The starting design was a helical minibinder of 90 residues, and it had no reliably predicted position on its target, a HicA family toxin of a type II toxin-antitoxin system from Acidobacteriota. Structures and outcomes alike were computed rather than measured, with each mutation's effect inferred from the modelled interface.

Target sequence: MSLTEKQKRLLRTIVAEPAMADAKFGELQRLLTALGAKSIRGESGQMAFALPDGVLLALSWPNSQDAVRGYQLASLSQALRRAGLAEK

Starting binder sequence: SREEREFARLFREAVEKARSLEQLINLFEVLMEFAAGGDKAAARVFVELLSKVSGEDLEEIRDRIRRISRDGRGSIFARYINRYAARRRQ

Modelled complex:
Amino acid sequence: MSLTEKQKRLLRTIVAEPAMADAKFGELQRLLTALGAKSIRGESGQMAFALPDGVLLALSWPNSQDAVRGYQLASLSQALRRAGLAEK
Amino acid sequence: SREEREFARLFREAVEKARSLEQLINLFEVLMEFAAGGDKAAARVFVELLSKVSGEDLEEIRDRIRRISRDGRGSIFARYINRYAARRRQ
């Protein structure tokens, strides 16, 4: 898998300083897909992501143009760490 | 629907693979977020998977879910778990 330079910067920011990350849901989905996450959309516009090592993450997904909220980014930062994806 | 079946399969596999209470809590937290958003498939899977968890684990999951939400959603699901656990003990 390969990440664009923009995706690498976003990943590093989420891991190191999730409160400072700025991403839309569409951008986040593309990043997680590039990292190998399996995704599925729920009926109400939410997404579940299956990461390595049994790690699951749910995100509110009302609109791909909406900004991801801070607590979601903090949860993502911890999920990436648990799944072994934080060092890349 | 096809999406609904794939959704259920993912969560059933996660329960079967869970090796810690923390993994189970993570799973139920995710299901609660979906169900609170109105996802009927997630609500059904939430209920289905309660039957696969020990009574002691149910109490800890209930307590954690109650603490997650400040808008009262966690309390609604925690009360449901509590009623389910009480019924099952009889």

Each round mutated the best design so far, called the reference, and was compared with it. All mutations were in the binder.

## Round 1: L10F

L10F, in helix 1, brought a large predicted gain. With leucine there, the binder had no settled placement. With phenylalanine, it docked against the target's strands, the ring lying on K38, S39, I40, A48, A50 and L56. Small alanines among longer side chains can leave room for a broad hydrophobic group, and the ring probably covered this patch better than leucine could. This design became the reference.

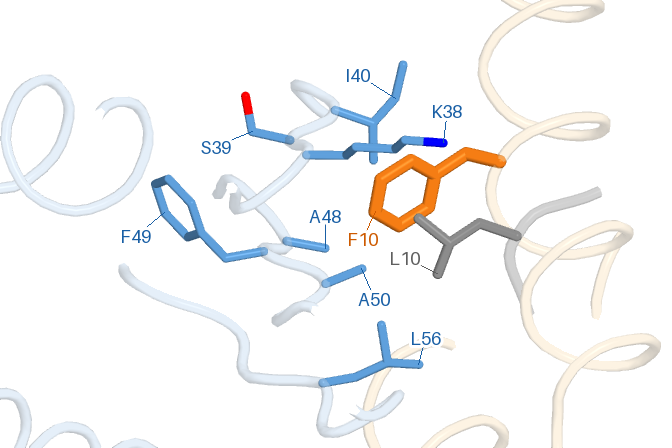
L10F, with the old side chain in gray, the new one in orange, and target residues including K38, I40, A48, A50 and L56 in blue. Each close-up shows one of several predicted models, with close polar atoms joined by dashes; a bond that most other predictions lack is treated as absent in the text.

## Round 2: F34H

Predicted affinity decreased sharply with F34H. In helix 2, F34 had rested on the target's G42, Q46, M47 and A48, whereas the histidine variant could not be placed with confidence. Histidine is smaller and more polar, and burying its nitrogens without hydrogen-bond partners may have been costly. The reference kept F34.

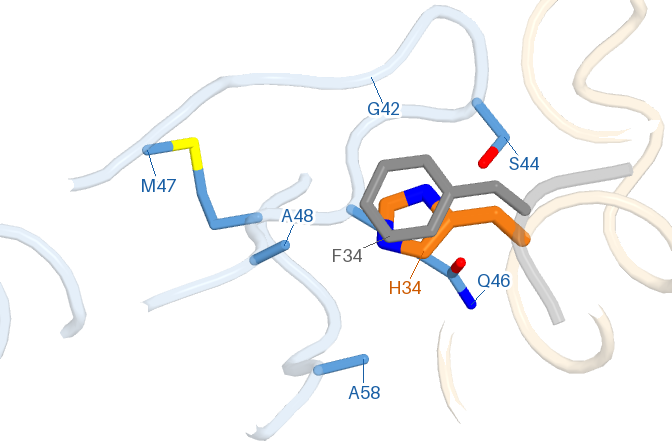
F34H beside target residues G42, Q46, M47 and A48.

## Round 3: F10E

F10E caused a large predicted loss and was discarded. The ring's contacts around target I40, A48 and A50 gave way to an uncertain binding position. Although glutamate could in principle pair with the target's K38, this largely nonpolar patch appeared poorly suited to a charge.

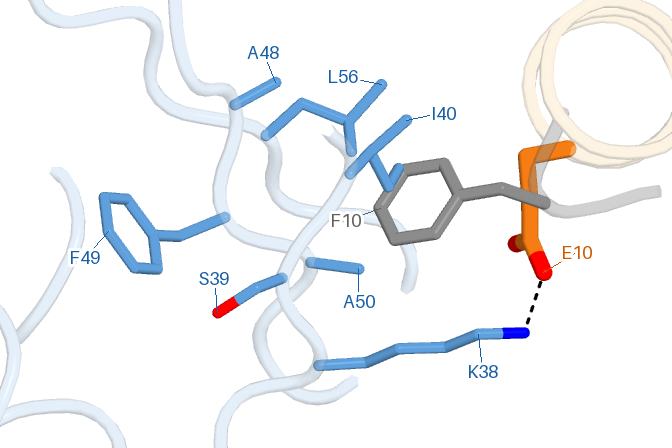
F10E with target residues K38, I40, A48, A50 and L56.

## Round 4: V30M

With V30M, predicted affinity decreased. V30, in helix 2, had sat against target L56 and L57, and methionine reached A58 as well. Elsewhere, binder E13 gained a salt bridge to target K38, and binder D39 met G42. However, binder F7 left target I40, Q23 lost its hydrogen bond to the D53 backbone, and N26 stopped packing against L56. The longer side chain may have nudged the helices out of place, and valine was retained.

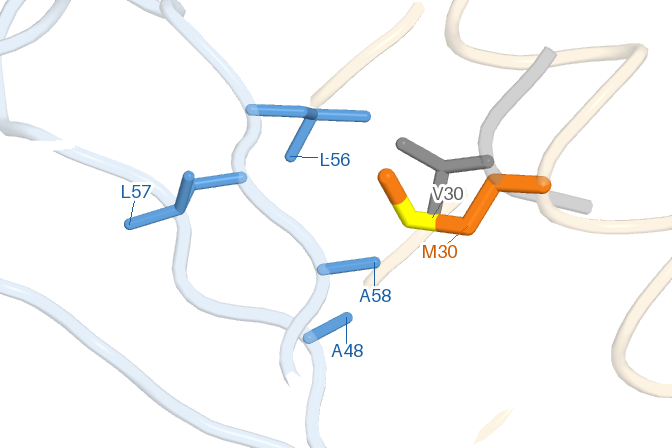
V30M near target residues A48, L56, L57 and A58.

## Round 5: N26S+F34Y

The pair N26S+F34Y produced a large predicted loss. Binder N26 had lain against target L56 and hydrogen-bonded to its backbone, while F34 had covered the surface around G42 and A48. The variant had no dependable docking position. Serine may have been too short for that bond, or tyrosine's hydroxyl hard to accommodate, but the effects could not be separated. Neither mutation was kept.

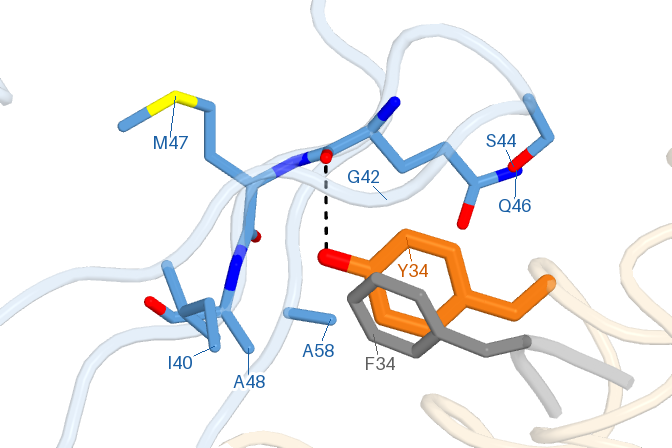
F34Y with target residues G42, Q46, M47, A48 and A58.

## Round 6: F10Y

F10Y led to a predicted loss. Tyrosine held on to target I40 and L56 but gave up phenylalanine's contacts with K38, S39, A48 and A50, and binder V30 slipped off L57. The added hydroxyl probably kept the ring from seating as closely, suggesting that aromatic character alone was not enough. The reference was unchanged.

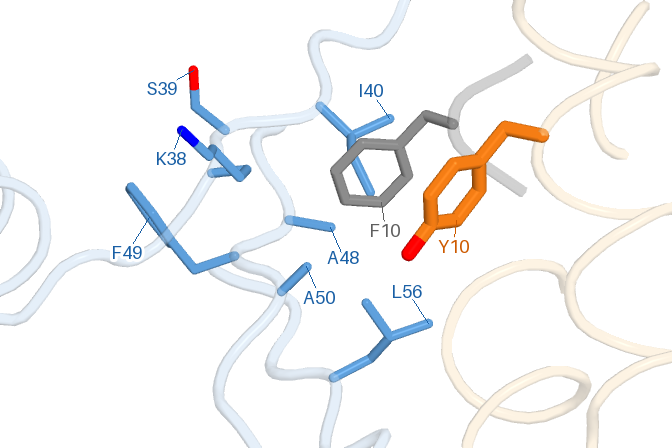
F10Y among target residues K38, S39, I40, A48, A50 and L56.

## Round 7: F34M

Predicted affinity increased with F34M. Methionine kept the contacts with target Q46 and A48, exchanged G42 and M47 for A58, and formed a hydrogen bond to Q46 through its backbone. Binder F11 also settled onto A48, although binder E4 came near the like-charged target E43. A flexible, nonpolar side chain may have fitted here better than a rigid ring. The design carrying L10F+F34M became the reference.

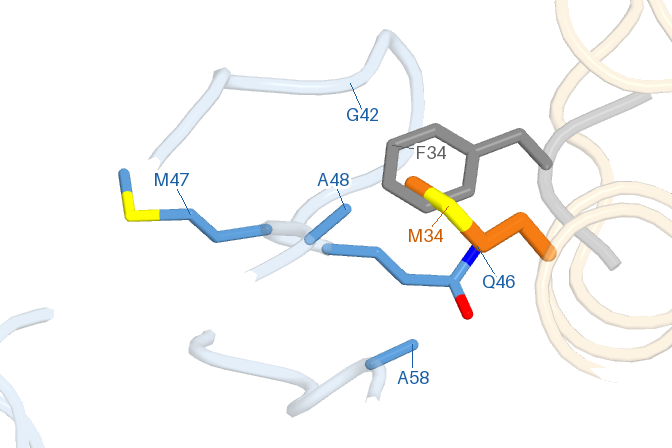
F34M against target residues G42, Q46, M47, A48 and A58.

## Round 8: I65L

I65L left predicted affinity essentially unchanged. Neither residue at this helix 4 position made lasting contact with the target, so a neutral result fitted a conservative swap away from the interface. Isoleucine stayed.

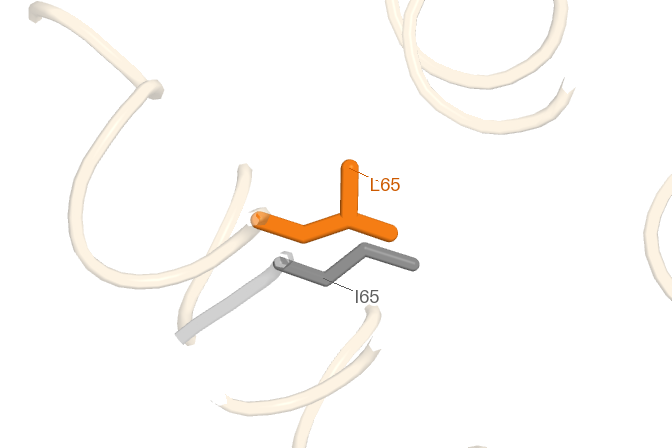
I65L, with no target residue near enough to be drawn.

## Round 9: F10V+L27W

A large predicted loss followed F10V+L27W. Binder F10 had covered the target patch around I40 and A50, and L27 in helix 2 had leaned on L56. After the change, the binder's placement was uncertain. Shrinking the first side chain could have left a gap, and enlarging the second could have caused crowding, but this round could not distinguish them. Both mutations were dropped.

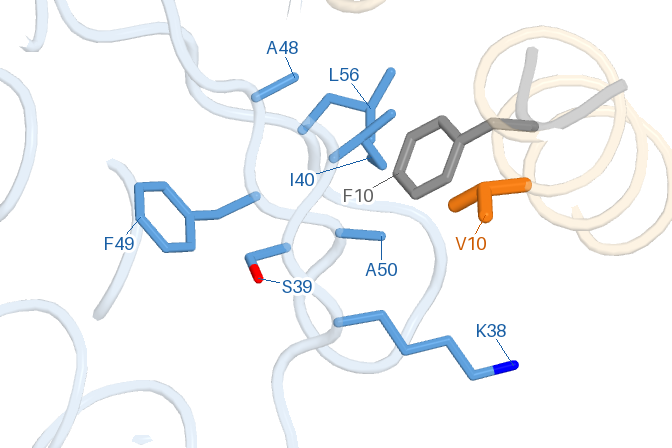
F10V with target residues K38, I40, A48, A50 and L56.

## Round 10: F10V

F10V alone also decreased predicted affinity sharply. Valine only grazed target K38 and I40, losing the ring's contacts with S39, A48 and A50. Binder F11 reached target L56, but F7 left G42, and R9 approached the like-charged K38. Position 10 seemed to need size as well as hydrophobicity, and phenylalanine remained. F10V could thus account for much of the previous round's loss, leaving the effect of L27W unknown.

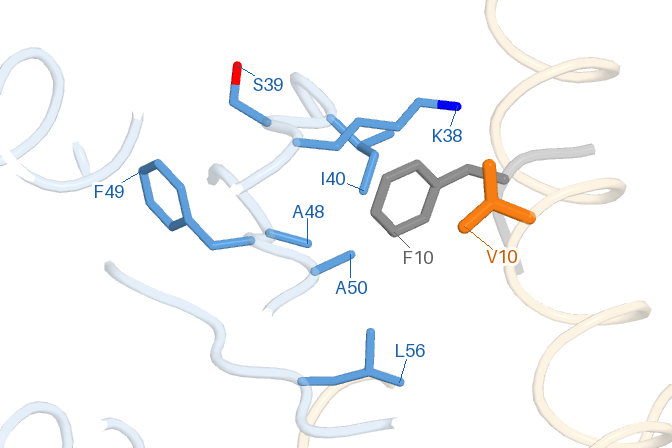
F10V on its own, facing target residues K38, S39, I40, A48 and A50.

## Round 11: E33Q+R83E

E33Q+R83E gave a predicted gain. Binder position 33, in helix 2, only brushed target Q46 and A58 before and after, while position 83, in helix 5, had no persistent target contact in either form. The contacts did not explain the gain, and neither mutation was tested alone. Both joined L10F+F34M in the new reference.

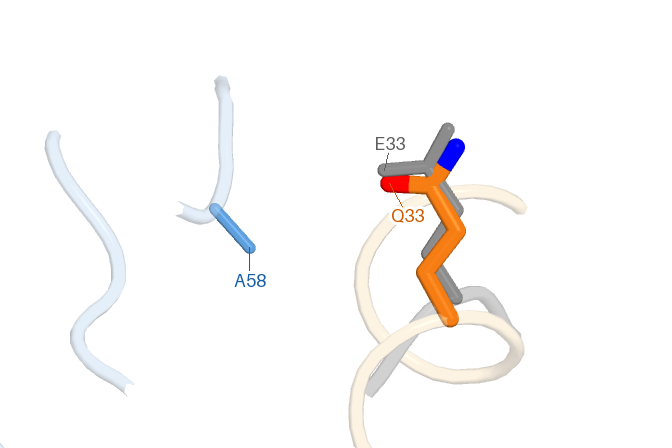
E33Q next to target residue A58.

## Round 12: D39R

Predicted affinity decreased with D39R. In a binder loop, D39 had touched target G42 and E43 and hydrogen-bonded to the E43 backbone, despite the two negative charges being close. Arginine kept only the G42 contact and formed no salt bridge. Binder F7 also left G42, and F11 moved from A48 to I40. Aspartate's short reach and backbone bond apparently mattered more than charge complementarity, and it was retained.

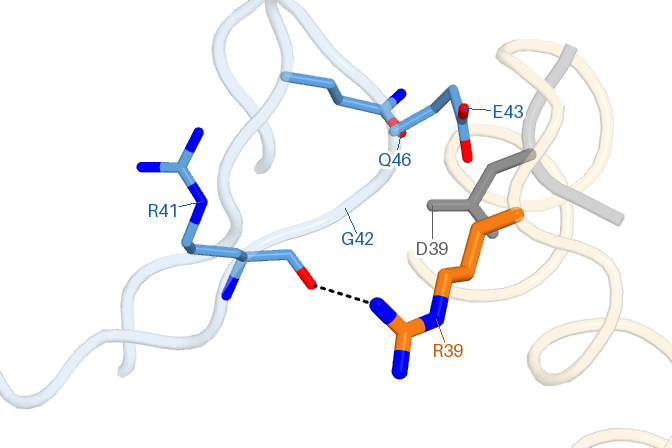
D39R beside target residues R41, G42, E43 and Q46.

## Round 13: A14M+V30M

A14M+V30M resulted in a large predicted loss. Binder A14, in helix 1, had scarcely reached target L56, whereas methionine pressed on A50 and L56. M30 added target A48 and A58 to valine's contacts. Meanwhile, binder F10 and F11 both lost A48, and N26 lost its bond to the L56 backbone. The extra bulk probably displaced more useful contacts. V30M had already been unfavorable alone, but the share due to A14M was unresolved, and neither was kept.

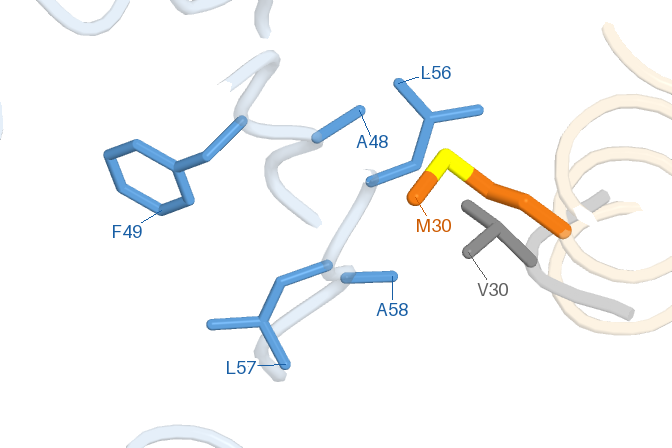
V30M with target residues A48, F49, L56, L57 and A58.

## Round 14: A14V

A14V produced a predicted loss. Valine turned alanine's light touch on target L56 into fuller packing, so the contacts offered no clear explanation. Space may have been tight, or the branched side chain may have suited the helix less well. Alanine remained in the reference.

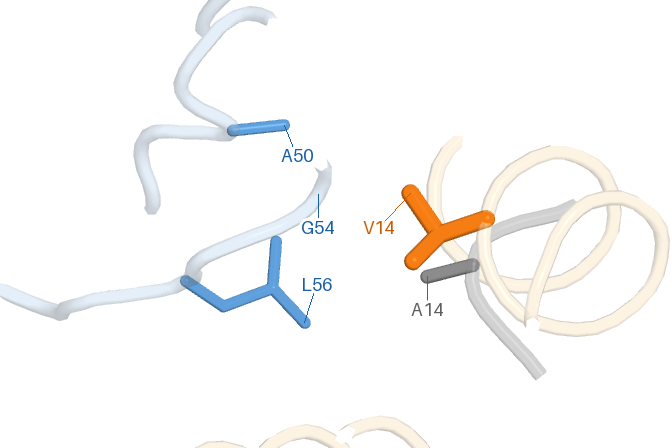
A14V near target residues A50, G54 and L56.

## Round 15: G37A

G37A made little difference to predicted affinity. At the end of helix 2, glycine and alanine both just skimmed target S44 and Q46. There seemed to be room for a methyl group but little for it to contribute, and the mutation was not adopted.

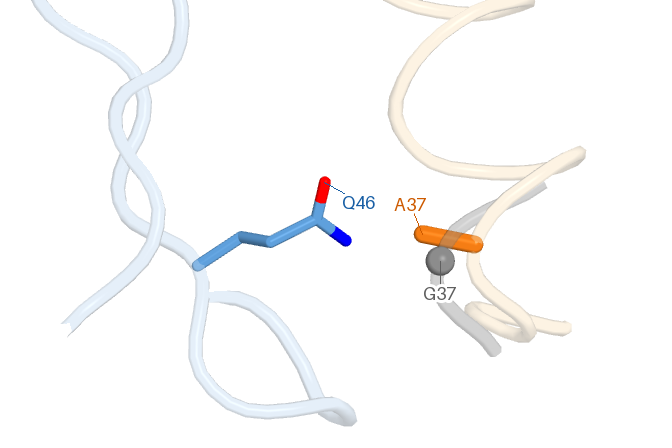
G37A next to target residue Q46.

## Round 16: M34K+G37A

Predicted affinity decreased steeply with M34K+G37A. Binder M34 had engaged target Q46, A48 and A58, with G37 at the fringe, and the variant no longer docked in a well-defined way. Since G37A alone had been neutral, lysine was the likely cause. It is long and flexible like methionine, but would bring a charge to a site that seemed to prefer nonpolar groups. The reference stood.

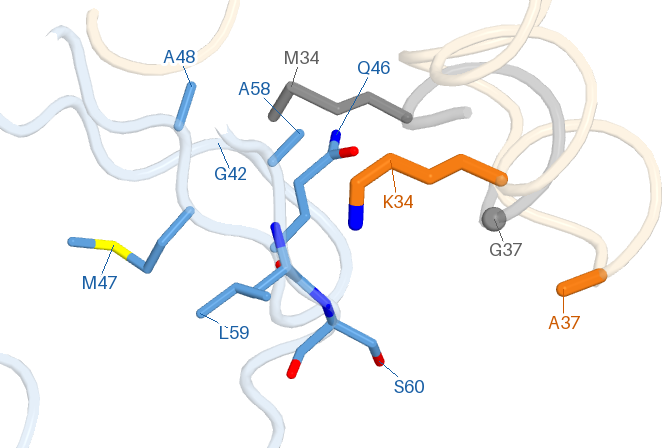
M34K+G37A with target residues G42, Q46, M47, A48 and A58.

## Round 17: F7K+Q23L

F7K+Q23L brought a large predicted loss. In helix 1, F7 had covered target I40 and G42, while lysine reached only I40. In helix 2, Q23 had touched target G54 and hydrogen-bonded to the D53 backbone, while leucine, whose side chain cannot make that bond, lay against V55. Binder K40 also lost its backbone bond to target E43. Either mutation could have loosened the interface, and both were discarded.

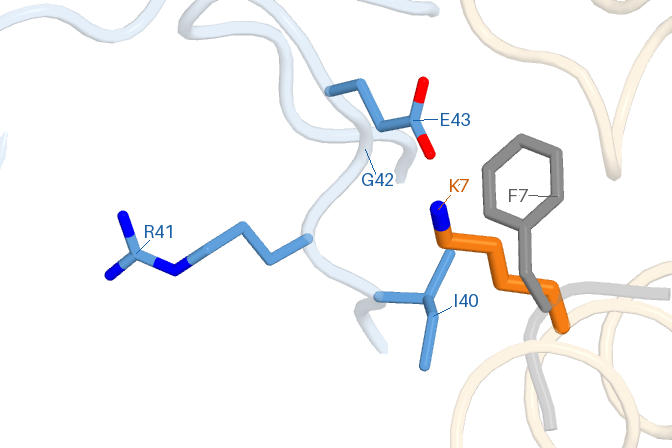
F7K beside target residues I40, R41, G42 and E43.

## Round 18: F11Y

With F11Y came a large predicted loss. F11, in helix 1, had packed against target A48, but tyrosine made only glancing contact with I40, A48 and L56. Binder F7 lost target G42, and a new backbone bond from binder G37 to target S44 did not compensate. As at position 10, a hydroxyl probably disturbed close nonpolar packing. Phenylalanine stayed.

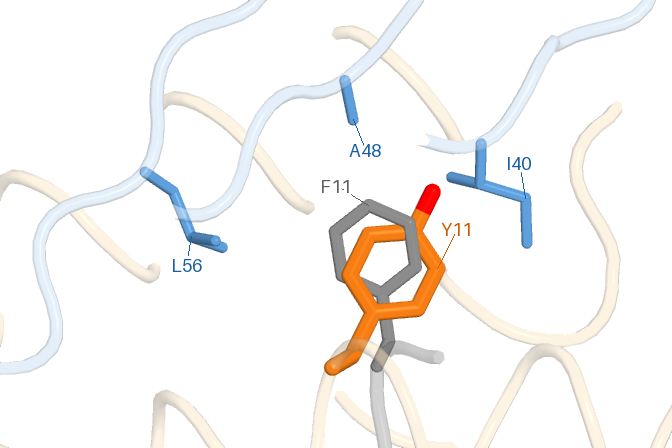
F11Y among target residues I40, A48 and L56.

## Round 19: K40R

Predicted affinity held about level with K40R. Both residues at this helix 3 position hydrogen-bonded to target E43 through their own backbone, which probably made the swap between positive side chains unimportant. The reference kept lysine.

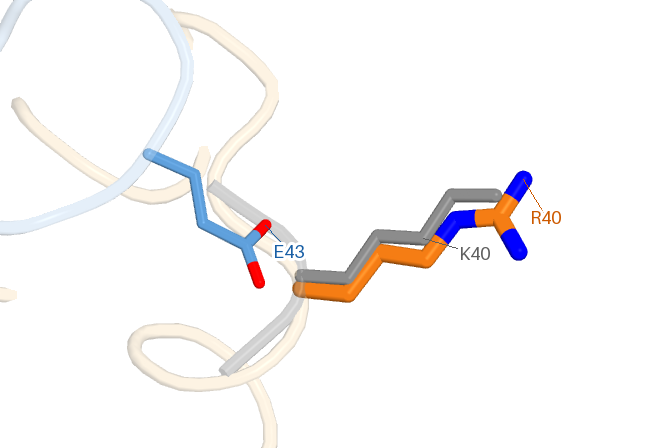
K40R next to target residue E43.

## The final design

The best design was the reference from round 11, carrying L10F+E33Q+F34M+R83E. It showed a large predicted gain over the start and had a confidently modelled interface.

Final binder sequence: SREEREFARFFREAVEKARSLEQLINLFEVLMQMAAGGDKAAARVFVELLSKVSGEDLEEIRDRIRRISRDGRGSIFARYINEYAARRRQ

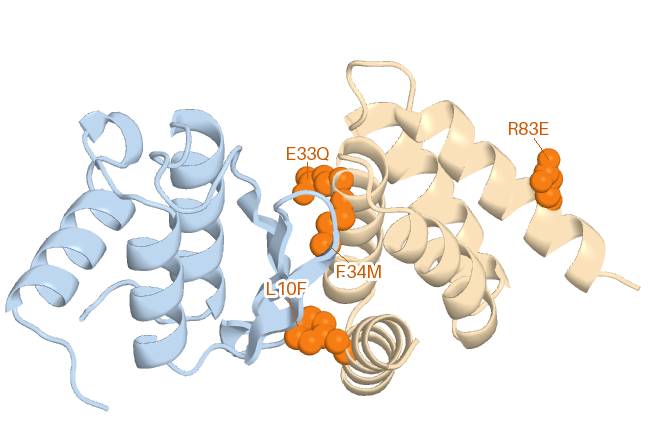
The whole final complex, with the target in pale blue, the binder in pale orange, and side chains that differ from the start as orange spheres.

## What the predictions favored

The predictions favored nonpolar side chains from binder helices 1 and 2 laid across the target strands spanning K38 to A58. Position 10 did best with phenylalanine, which in the final design covered target K38, S39, I40, A48, F49 and A50. Leucine, valine, glutamate and tyrosine all fared worse. Position 11 also preferred phenylalanine to tyrosine, against target A48. Position 34 favored flexible, uncharged methionine on target Q46, A48 and A58, with phenylalanine second, and disfavored histidine and probably lysine. Near target L56, compact residues did better: alanine at binder position 14 and valine at 30.

Around this core, binder Q23, N26 and D39 hydrogen-bonded to the target backbone at D53, L56 and E43, while binder F7 covered I40 and G42 and L27 rested on L56. Of these, only D39 was tested alone, so the case for preserving the others was less direct. E33Q+R83E was favored as a pair, for reasons the contacts left open. The changes to avoid were charges or hydroxyls in the nonpolar core, extra bulk near target L56, and trading a backbone hydrogen bond for a seemingly better charge match.